Scientist: The target is small ribosomal subunit protein uS8: MMTDPIADFFTRLRNGMQVRHPSVDMPNSKMKTRIAEILQGEGFIRNFKTKEDNKQGLLRVYLKYHNGSPCVRGIKRVSTPGRRVYVDKDHIPKVLNGLGVAIISTSQGLVTDQICREKGIGGEVVGYIW

The starting minibinder is: GLPELERLVRRAKRAMRRRLEAAERVSLEELGRAVSQVRRMVRRVHSAGERVGTEPARRAVRDFDRFSFEVLMRIRAIAFRKMRQ

Folding the sequences together gives this model.
Amino acid sequence: MMTDPIADFFTRLRNGMQVRHPSVDMPNSKMKTRIAEILQGEGFIRNFKTKEDNKQGLLRVYLKYHNGSPCVRGIKRVSTPGRRVYVDKDHIPKVLNGLGVAIISTSQGLVTDQICREKGIGGEVVGYIW
Amino acid sequence: GLPELERLVRRAKRAMRRRLEAAERVSLEELGRAVSQVRRMVRRVHSAGERVGTEPARRAVRDFDRFSFEVLMRIRAIAFRKMRQ
């Protein structure tokens, strides 16, 4: 049973990068698309595309490598259905002293740790990428 | 307008190049701050591009994104190499 589609998404990315696949495919969702947008905007993936299939759609993420190594060094699912993790505006996580990124689900949608600090908002910590 | 956006892009690229050029010589803590500063510059360019809202502005931002994503990737790569040593 799929109880955490975002954890599954992170696992597919991690596994694809470990074996050096050029891309990974999965069923899409609005949340996965938003995460892919953040990853691209932070330079962690090359690109992504969605394809209509008359349902939720398909997501293809094109993985990014530098000198044969994945640009994503690590990816961690933080808040899960079985254990939610929330932070207020004063406790926004800083991933590896700023080298990494936290993805945070807020009332304004999925945003990064840096946006949370700038806007003074908190939320649910979806995951870390470094 | 578009001229102001293009000036902002040029300034941001210069600042990013300086940080990348210095990256091998600075500490891991400084590299974390450099990443944060590059990310702030990217958001400023995006906000400015949205305010202009024209197709030429969107194109300028897309071209800038290709540059800035490469800078972020390279600074992080340097940092992680230093962490392994």
């Amino acid at each position: 049973m799929m109880t955490d589609p975002i954890a599954d998404f992170f696992t597919r990315l991690r596994n694809g990068m470990q074996v050096r696949h050029p891309s990974v495919d999965m069923p899409n969702s609005k949340m996965k698309t938003r995460i892919a947008e953040i990853l691209q905007g932070e330079g962690f993936i090359r690109n992504f595309k969605t394809k209509e299939d008359n349902k939720q759609g398909l997501l293809r993420v094109y993985l990014k490598y530098h000198n044969g190594s994945p640009c994503v060094r690590g990816i961690k699912r933080v808040s899960t259905p079985g254990r939610r993790v929330y932070v207020d505006k004063d406790h926004i996580p800083k991933v590896l002293n700023g080298l990494g990124v936290a993805i945070i689900s807020t009332s304004q949608g999925l945003v990064t740790d840096q946006i949370c600090r700038e806007k003074g908002i908190g939320g649910e910590v979806v995951g870390y990428i470094w | 307008g578009l001229p102001e956006l293009e000036r902002l892009v040029r300034r941001a690229k210069r600042a990013m190049r300086r940080r990348l050029e210095a990256a091998e010589r600075v500490s891991l803590e400084e590299l974390g701050r450099a990443v944060s500063q590059v990310r702030r510059m990217v958001r400023r360019v995006h906000s400015a591009g949205e305010r202009v809202g024209t197709e030429p502005a969107r194109r300028a931002v897309r071209d800038f994104d290709r540059f800035s994503f490469e800078v972020l990737m390279r600074i992080r790569a340097i940092a992680f190499r230093k962490m392994r040593q």

Where do they meet?

Colleague: The binder's second helix faces the target's Glu42, Asp113, Gln114, Ile115 and Glu118. Its third runs from target Gly41 toward Leu96 and Trp130. Structures and binding changes alike come from a prediction model, not from measurement.

Scientist: The first step puts arginine in place of the binder's Leu31, which grazes target Leu99, and valine in place of Ser47, which has no steady partner. Would this hurt the binder's grip?

Colleague: No, it is predicted to improve it, and this becomes the baseline. Arg31 still only grazes the target and Val47 gains no partner, so the contacts don't explain why.

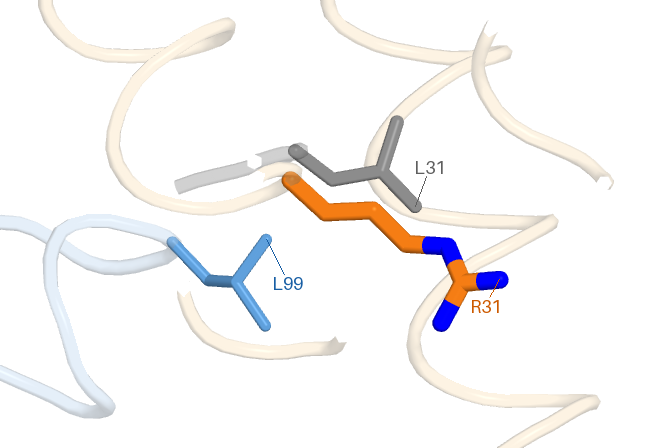
Arginine in place of Leu31 near target Leu99, with the old side chain gray, the new orange and the target blue. In every panel, a dashed line is a polar contact in that particular model; the description keeps to bonds found in a majority of the models.

Scientist: Binder Gly32 brushes the target's Asn97 to Leu99 loop, and Met83 brushes that leucine. True or false: serine in place of Gly32, with phenylalanine in place of Met83, strengthens binding.

Colleague: False; predicted binding weakens. Ser32 hydrogen-bonds to the target's Asn97 backbone, but Phe83 finds no steady contact and binder Val35 leaves target Leu99. Either mutation could be responsible.

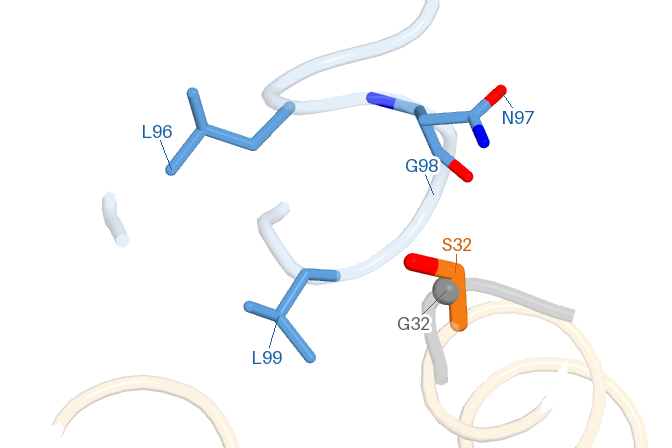
Serine in place of Gly32, beside target Asn97, Gly98 and Leu99.

Scientist: Binder Arg43 lies against target Ile115 and salt-bridges Glu118. With phenylalanine in its place, how well does this binder bind?

Colleague: Better, the model predicts, and Phe43 joins the baseline. The ring rests on both residues, suggesting that nonpolar packing serves here without a salt bridge.

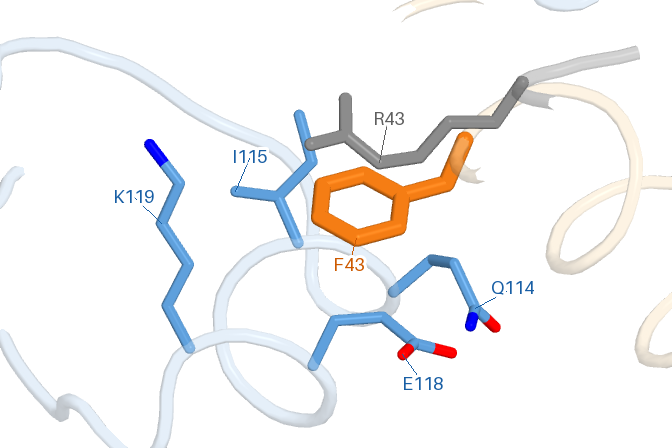
Phenylalanine in place of Arg43, by target Ile115 and Glu118.

Scientist: Binder Phe69 contacts target Gln40 and Gly41, while Ala77 meets target His66. Will the target be bound less tightly with threonine in place of Phe69 and serine in place of Ala77?

Colleague: Yes, far less tightly in the prediction, with no reliable placement of the binder. Adding hydroxyls at packed positions may be costly, but the two effects can't be separated.

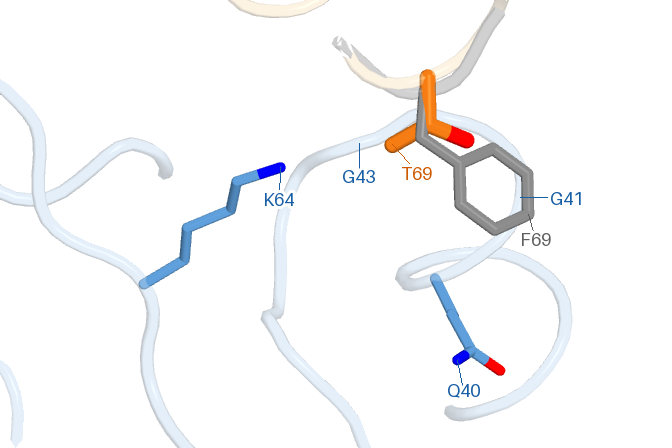
Threonine in place of Phe69, overlaid on the baseline pose near target Gln40 and Gly41.

Scientist: Binder Arg39 salt-bridges target Glu42 and Asp113. Would leucine in its place hurt the grip?

Colleague: Yes, predicted binding falls sharply, and no trustworthy arrangement emerges. The likely reason is that leucine cannot pair with those acids.

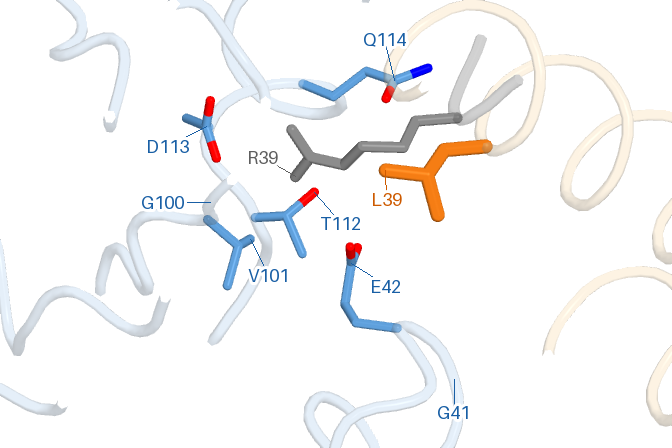
Leucine in place of Arg39, near target Glu42, Asp113 and Gln114.

Scientist: Take methionine in place of Arg31, which skims target Leu99, and alanine in place of Phe69, which covers target Gln40 and Gly41. True or false: this strengthens binding.

Colleague: True, modelled binding improves, and both enter the baseline. Met31 remains peripheral, Ala69 sits on target Gly41, and binder Met73 gains target Gly43. A smaller side chain may let the helix settle, though neither mutation is isolated.

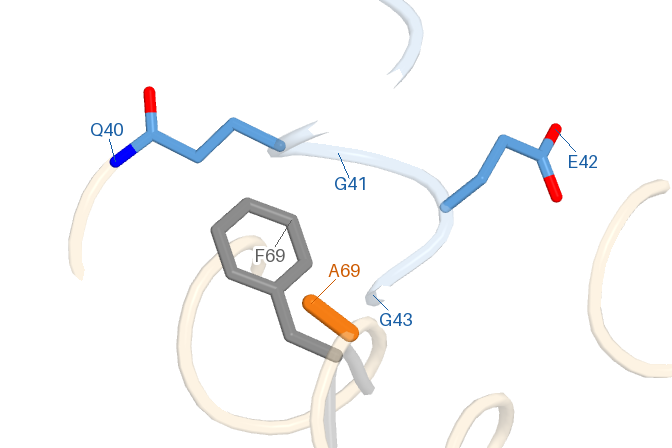
Alanine in place of Phe69, against target Gln40 and Gly41.

Scientist: Binder Ala69 touches target Gly41, and Phe80 nestles among target Arg73, Leu96 and Trp130. With histidine in place of Ala69 and tryptophan in place of Phe80, how well does it bind?

Colleague: Much less well, by prediction. His69 hydrogen-bonds to the target backbone and Trp80 adds target Leu99, but binder Glu70 and Met73 both lose target Lys64. The added bulk may displace the helix.

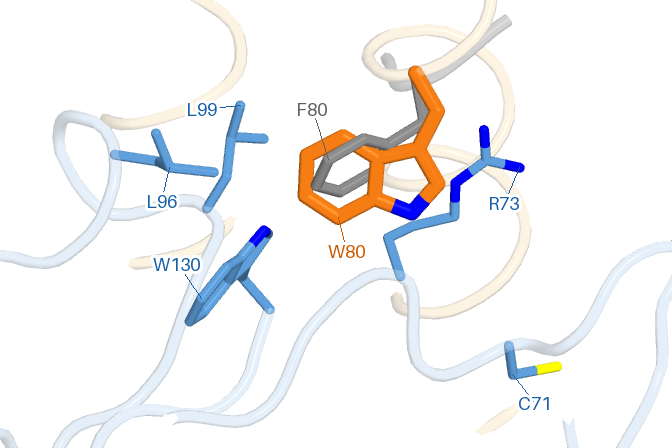
Tryptophan in place of Phe80, among target Arg73, Leu96, Leu99 and Trp130.

Scientist: Binder Phe43 leans on target Ile115 and Glu118, and Glu70 pairs with target Lys64. Will binding loosen with serine in place of Phe43 and aspartate in place of Glu70?

Colleague: No, it is expected to stay about as tight, so the baseline stands. Ser43 hydrogen-bonds to target Glu118, while the shorter Asp70 loses the salt bridge. Apparently neither ring nor bridge is essential.

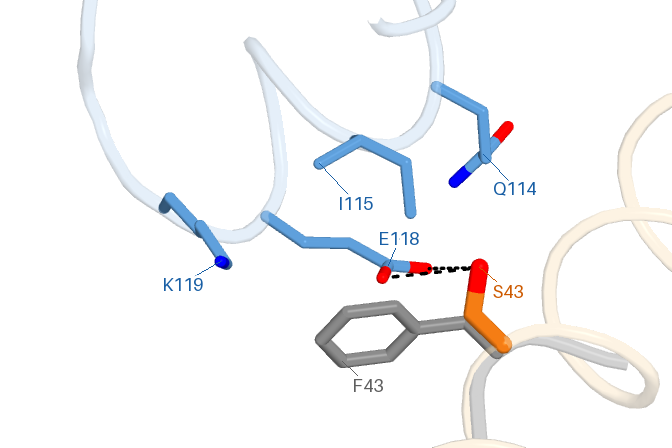
Serine in place of Phe43, by target Ile115 and Glu118.

Scientist: Would tyrosine in place of Ala69, on target Gly41, and leucine in place of Met83, skimming target Leu96 and Leu99, hurt the grip?

Colleague: Yes, computed binding weakens. Tyr69 reaches target Gln40, Leu83 stays marginal, and binder Met73 loses target Gly43. Crowding by the ring is plausible but unproven.

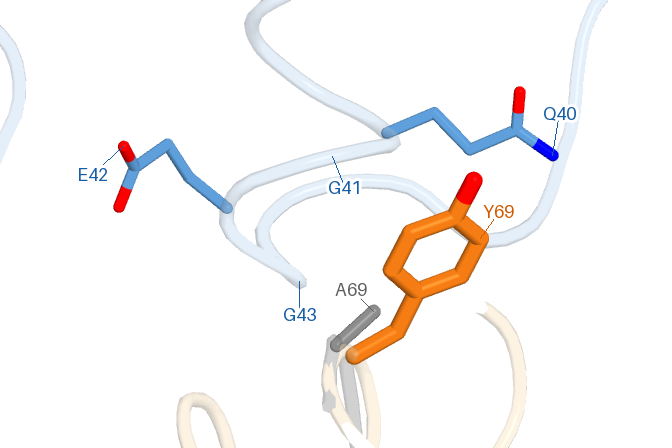
Tyrosine in place of Ala69, near target Gln40 and Gly41.

Scientist: Binder Leu72 rests against target Glu42. True or false: tyrosine in its place strengthens binding.

Colleague: False; the prediction is weaker. Tyr72 keeps that contact, but binder Arg39 loses its salt bridge to target Asp113, suggesting that the larger ring disturbs its neighbour.

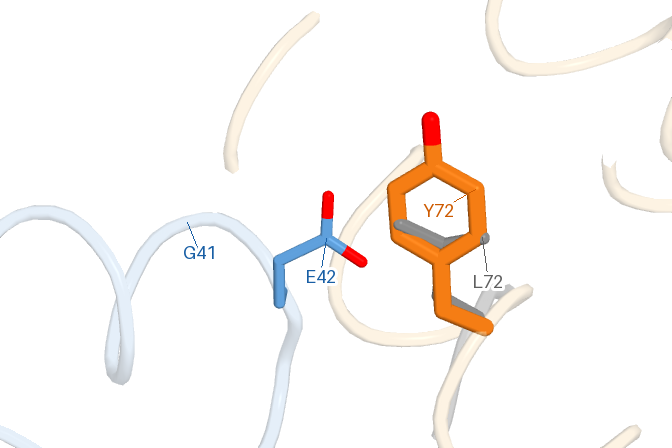
Tyrosine in place of Leu72, beside target Gly41 and Glu42.

Scientist: Binder Phe43 covers target Ile115 and Glu118, and Met73 fits among target Gly43, Lys64, His66 and Cys71. With arginine in place of each, how does binding fare?

Colleague: Worse, the model says. Despite new polar bonds, binder Arg43 lies near target Lys119 and binder Arg73 near target Lys64, so repulsion may outweigh the gains.

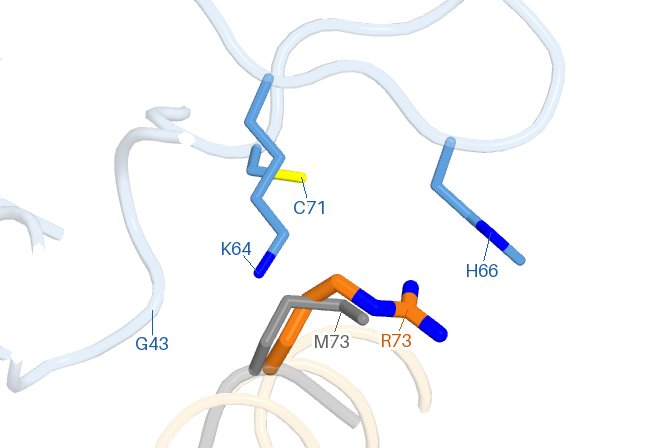
Arginine in place of Met73, among target Lys64, His66 and Cys71.

Scientist: Binder Arg84 has no lasting contact. Will the target be held less tightly with glutamate in its place?

Colleague: No, predicted binding is about equal, and the mutation isn't kept. Glu84 salt-bridges target Arg73, but competition from water may leave little net gain.

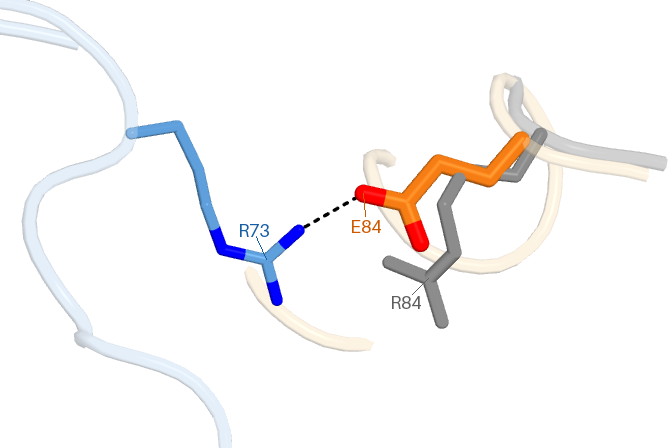
Glutamate in place of Arg84, near target Arg73.

Scientist: Would proline in place of Arg39, the partner of target Glu42, Asp113 and Gln114, hurt the grip?

Colleague: Yes, it is predicted to weaken it. Pro39 retains only target Gln114. Losing the salt bridges probably matters, and proline may also strain the helix.

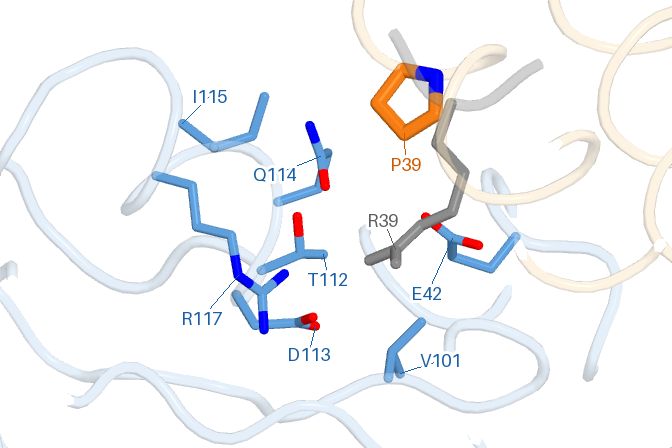
Proline in place of Arg39, near target Glu42, Asp113 and Gln114.

Scientist: Consider arginine in place of Phe43, on target Ile115 and Glu118, and methionine in place of Ala69, on target Gly41. True or false: binding strengthens.

Colleague: False; modelled binding weakens. Met69 adds target Gln40, while Arg43 pairs with target Glu118 but leaves Ile115 and nears Lys119. That fits arginine being unfavorable here, though methionine may contribute.

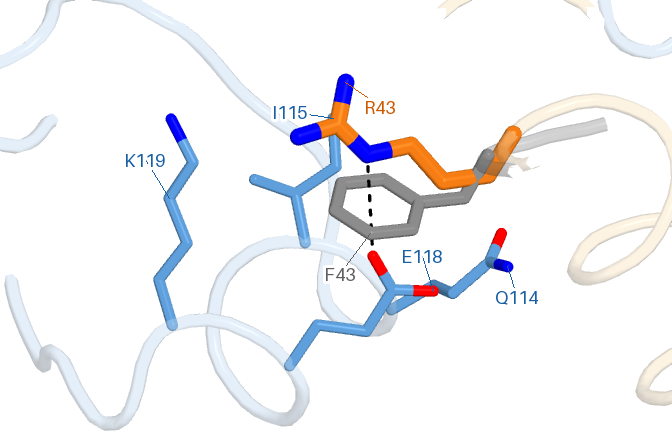
Arginine in place of Phe43, by target Ile115, Glu118 and Lys119.

Scientist: With just glutamate in place of Ala69, which touches target Gly41, how well does it bind?

Colleague: About as well, by prediction, so alanine stays. Glu69 adds target Gln40 while binder Glu70 loses target Lys64, perhaps an even trade. Size alone doesn't seem to govern this position.

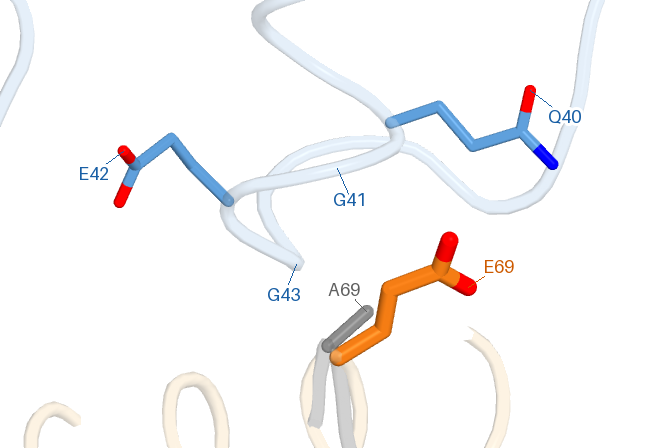
Glutamate in place of Ala69, near target Gln40 and Gly41.

Scientist: Binder Leu28 lacks a steady partner, and Met31 grazes target Leu99. Will binding loosen with proline in place of Leu28 and alanine in place of Met31?

Colleague: No, it is expected to hold, and the baseline is unchanged. Both new residues merely brush target Leu99, probably too lightly to matter.

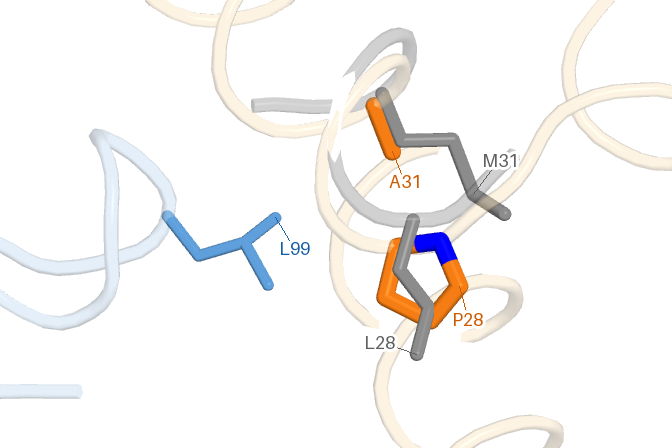
Alanine in place of Met31 and proline in place of Leu28, near target Leu99.

Scientist: Binder Arg39 and Arg76 both salt-bridge target Glu42, and Arg76 also hydrogen-bonds to the target backbone at Glu42 and Leu99. Would lysine in place of Arg39 and proline in place of Arg76 hurt the grip?

Colleague: Yes, severely in the prediction, leaving no dependable pose. Lysine keeps the charge without arginine's forked hydrogen bonding, and proline removes a charge and may bend the helix. Either could contribute.

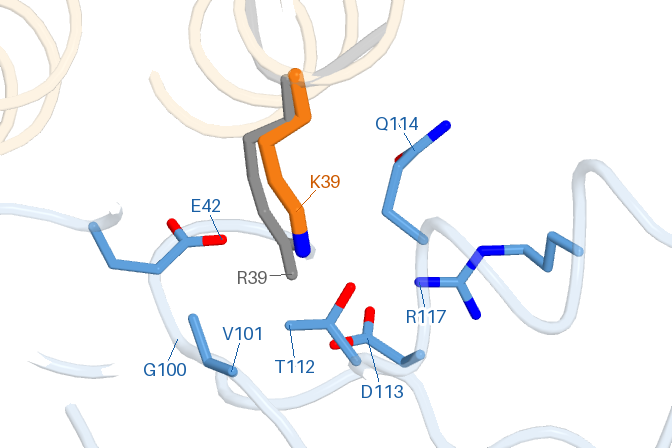
Lysine in place of Arg39, overlaid on the baseline pose near target Glu42 and Asp113.

Scientist: Binder Arg40 pairs with target Glu118, while Ala48 makes no consistent contact. True or false: glycine in place of Arg40, with leucine in place of Ala48, strengthens binding.

Colleague: False; computed binding is essentially unchanged, and neither is kept. Gly40 hardly reaches the target and Leu48 gains no partner, so that salt bridge looks dispensable.

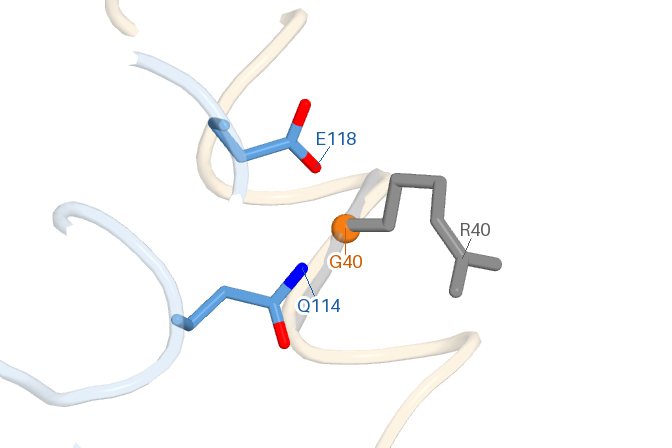
Glycine in place of Arg40, near target Gln114 and Glu118.

Scientist: Which design comes out best?

Colleague: The one carrying Met31, Phe43, Val47 and Ala69, predicted to bind far better than the start: GLPELERLVRRAKRAMRRRLEAAERVSLEEMGRAVSQVRRMVFRVHVAGERVGTEPARRAVRDFDRFSAEVLMRIRAIAFRKMRQ

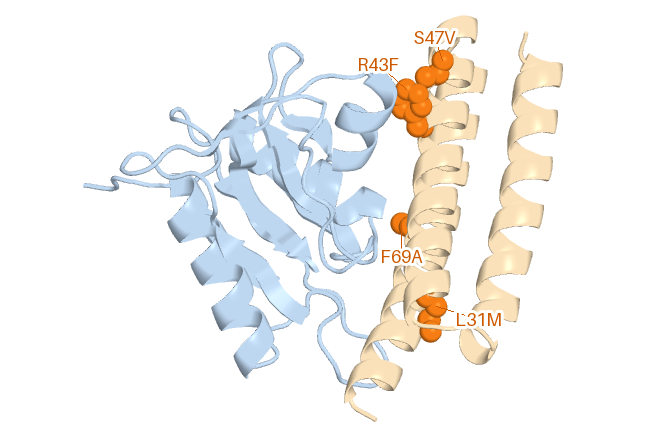
The whole complex, target pale blue and binder pale orange, with side chains that differ from the start as orange spheres.

Scientist: So what does this target want from a binder?

Colleague: The predictions favor arginine at binder position 39, pairing with target Glu42 and Asp113, and probably at 76, though that never changes alone. Around them they favor nonpolar packing from binder Leu72, Met73 and Phe80. At binder position 43, phenylalanine beats arginine, and serine seems tolerated. At 69, alanine or glutamate serves, while variants carrying rings fare worse, always alongside another mutation.

Salt bridges from binder positions 40, 70 and 84 appear to add little. The predictions argue against removing the central arginines, putting tyrosine at 72, or bringing positive charge near the target's Lys64 and Lys119.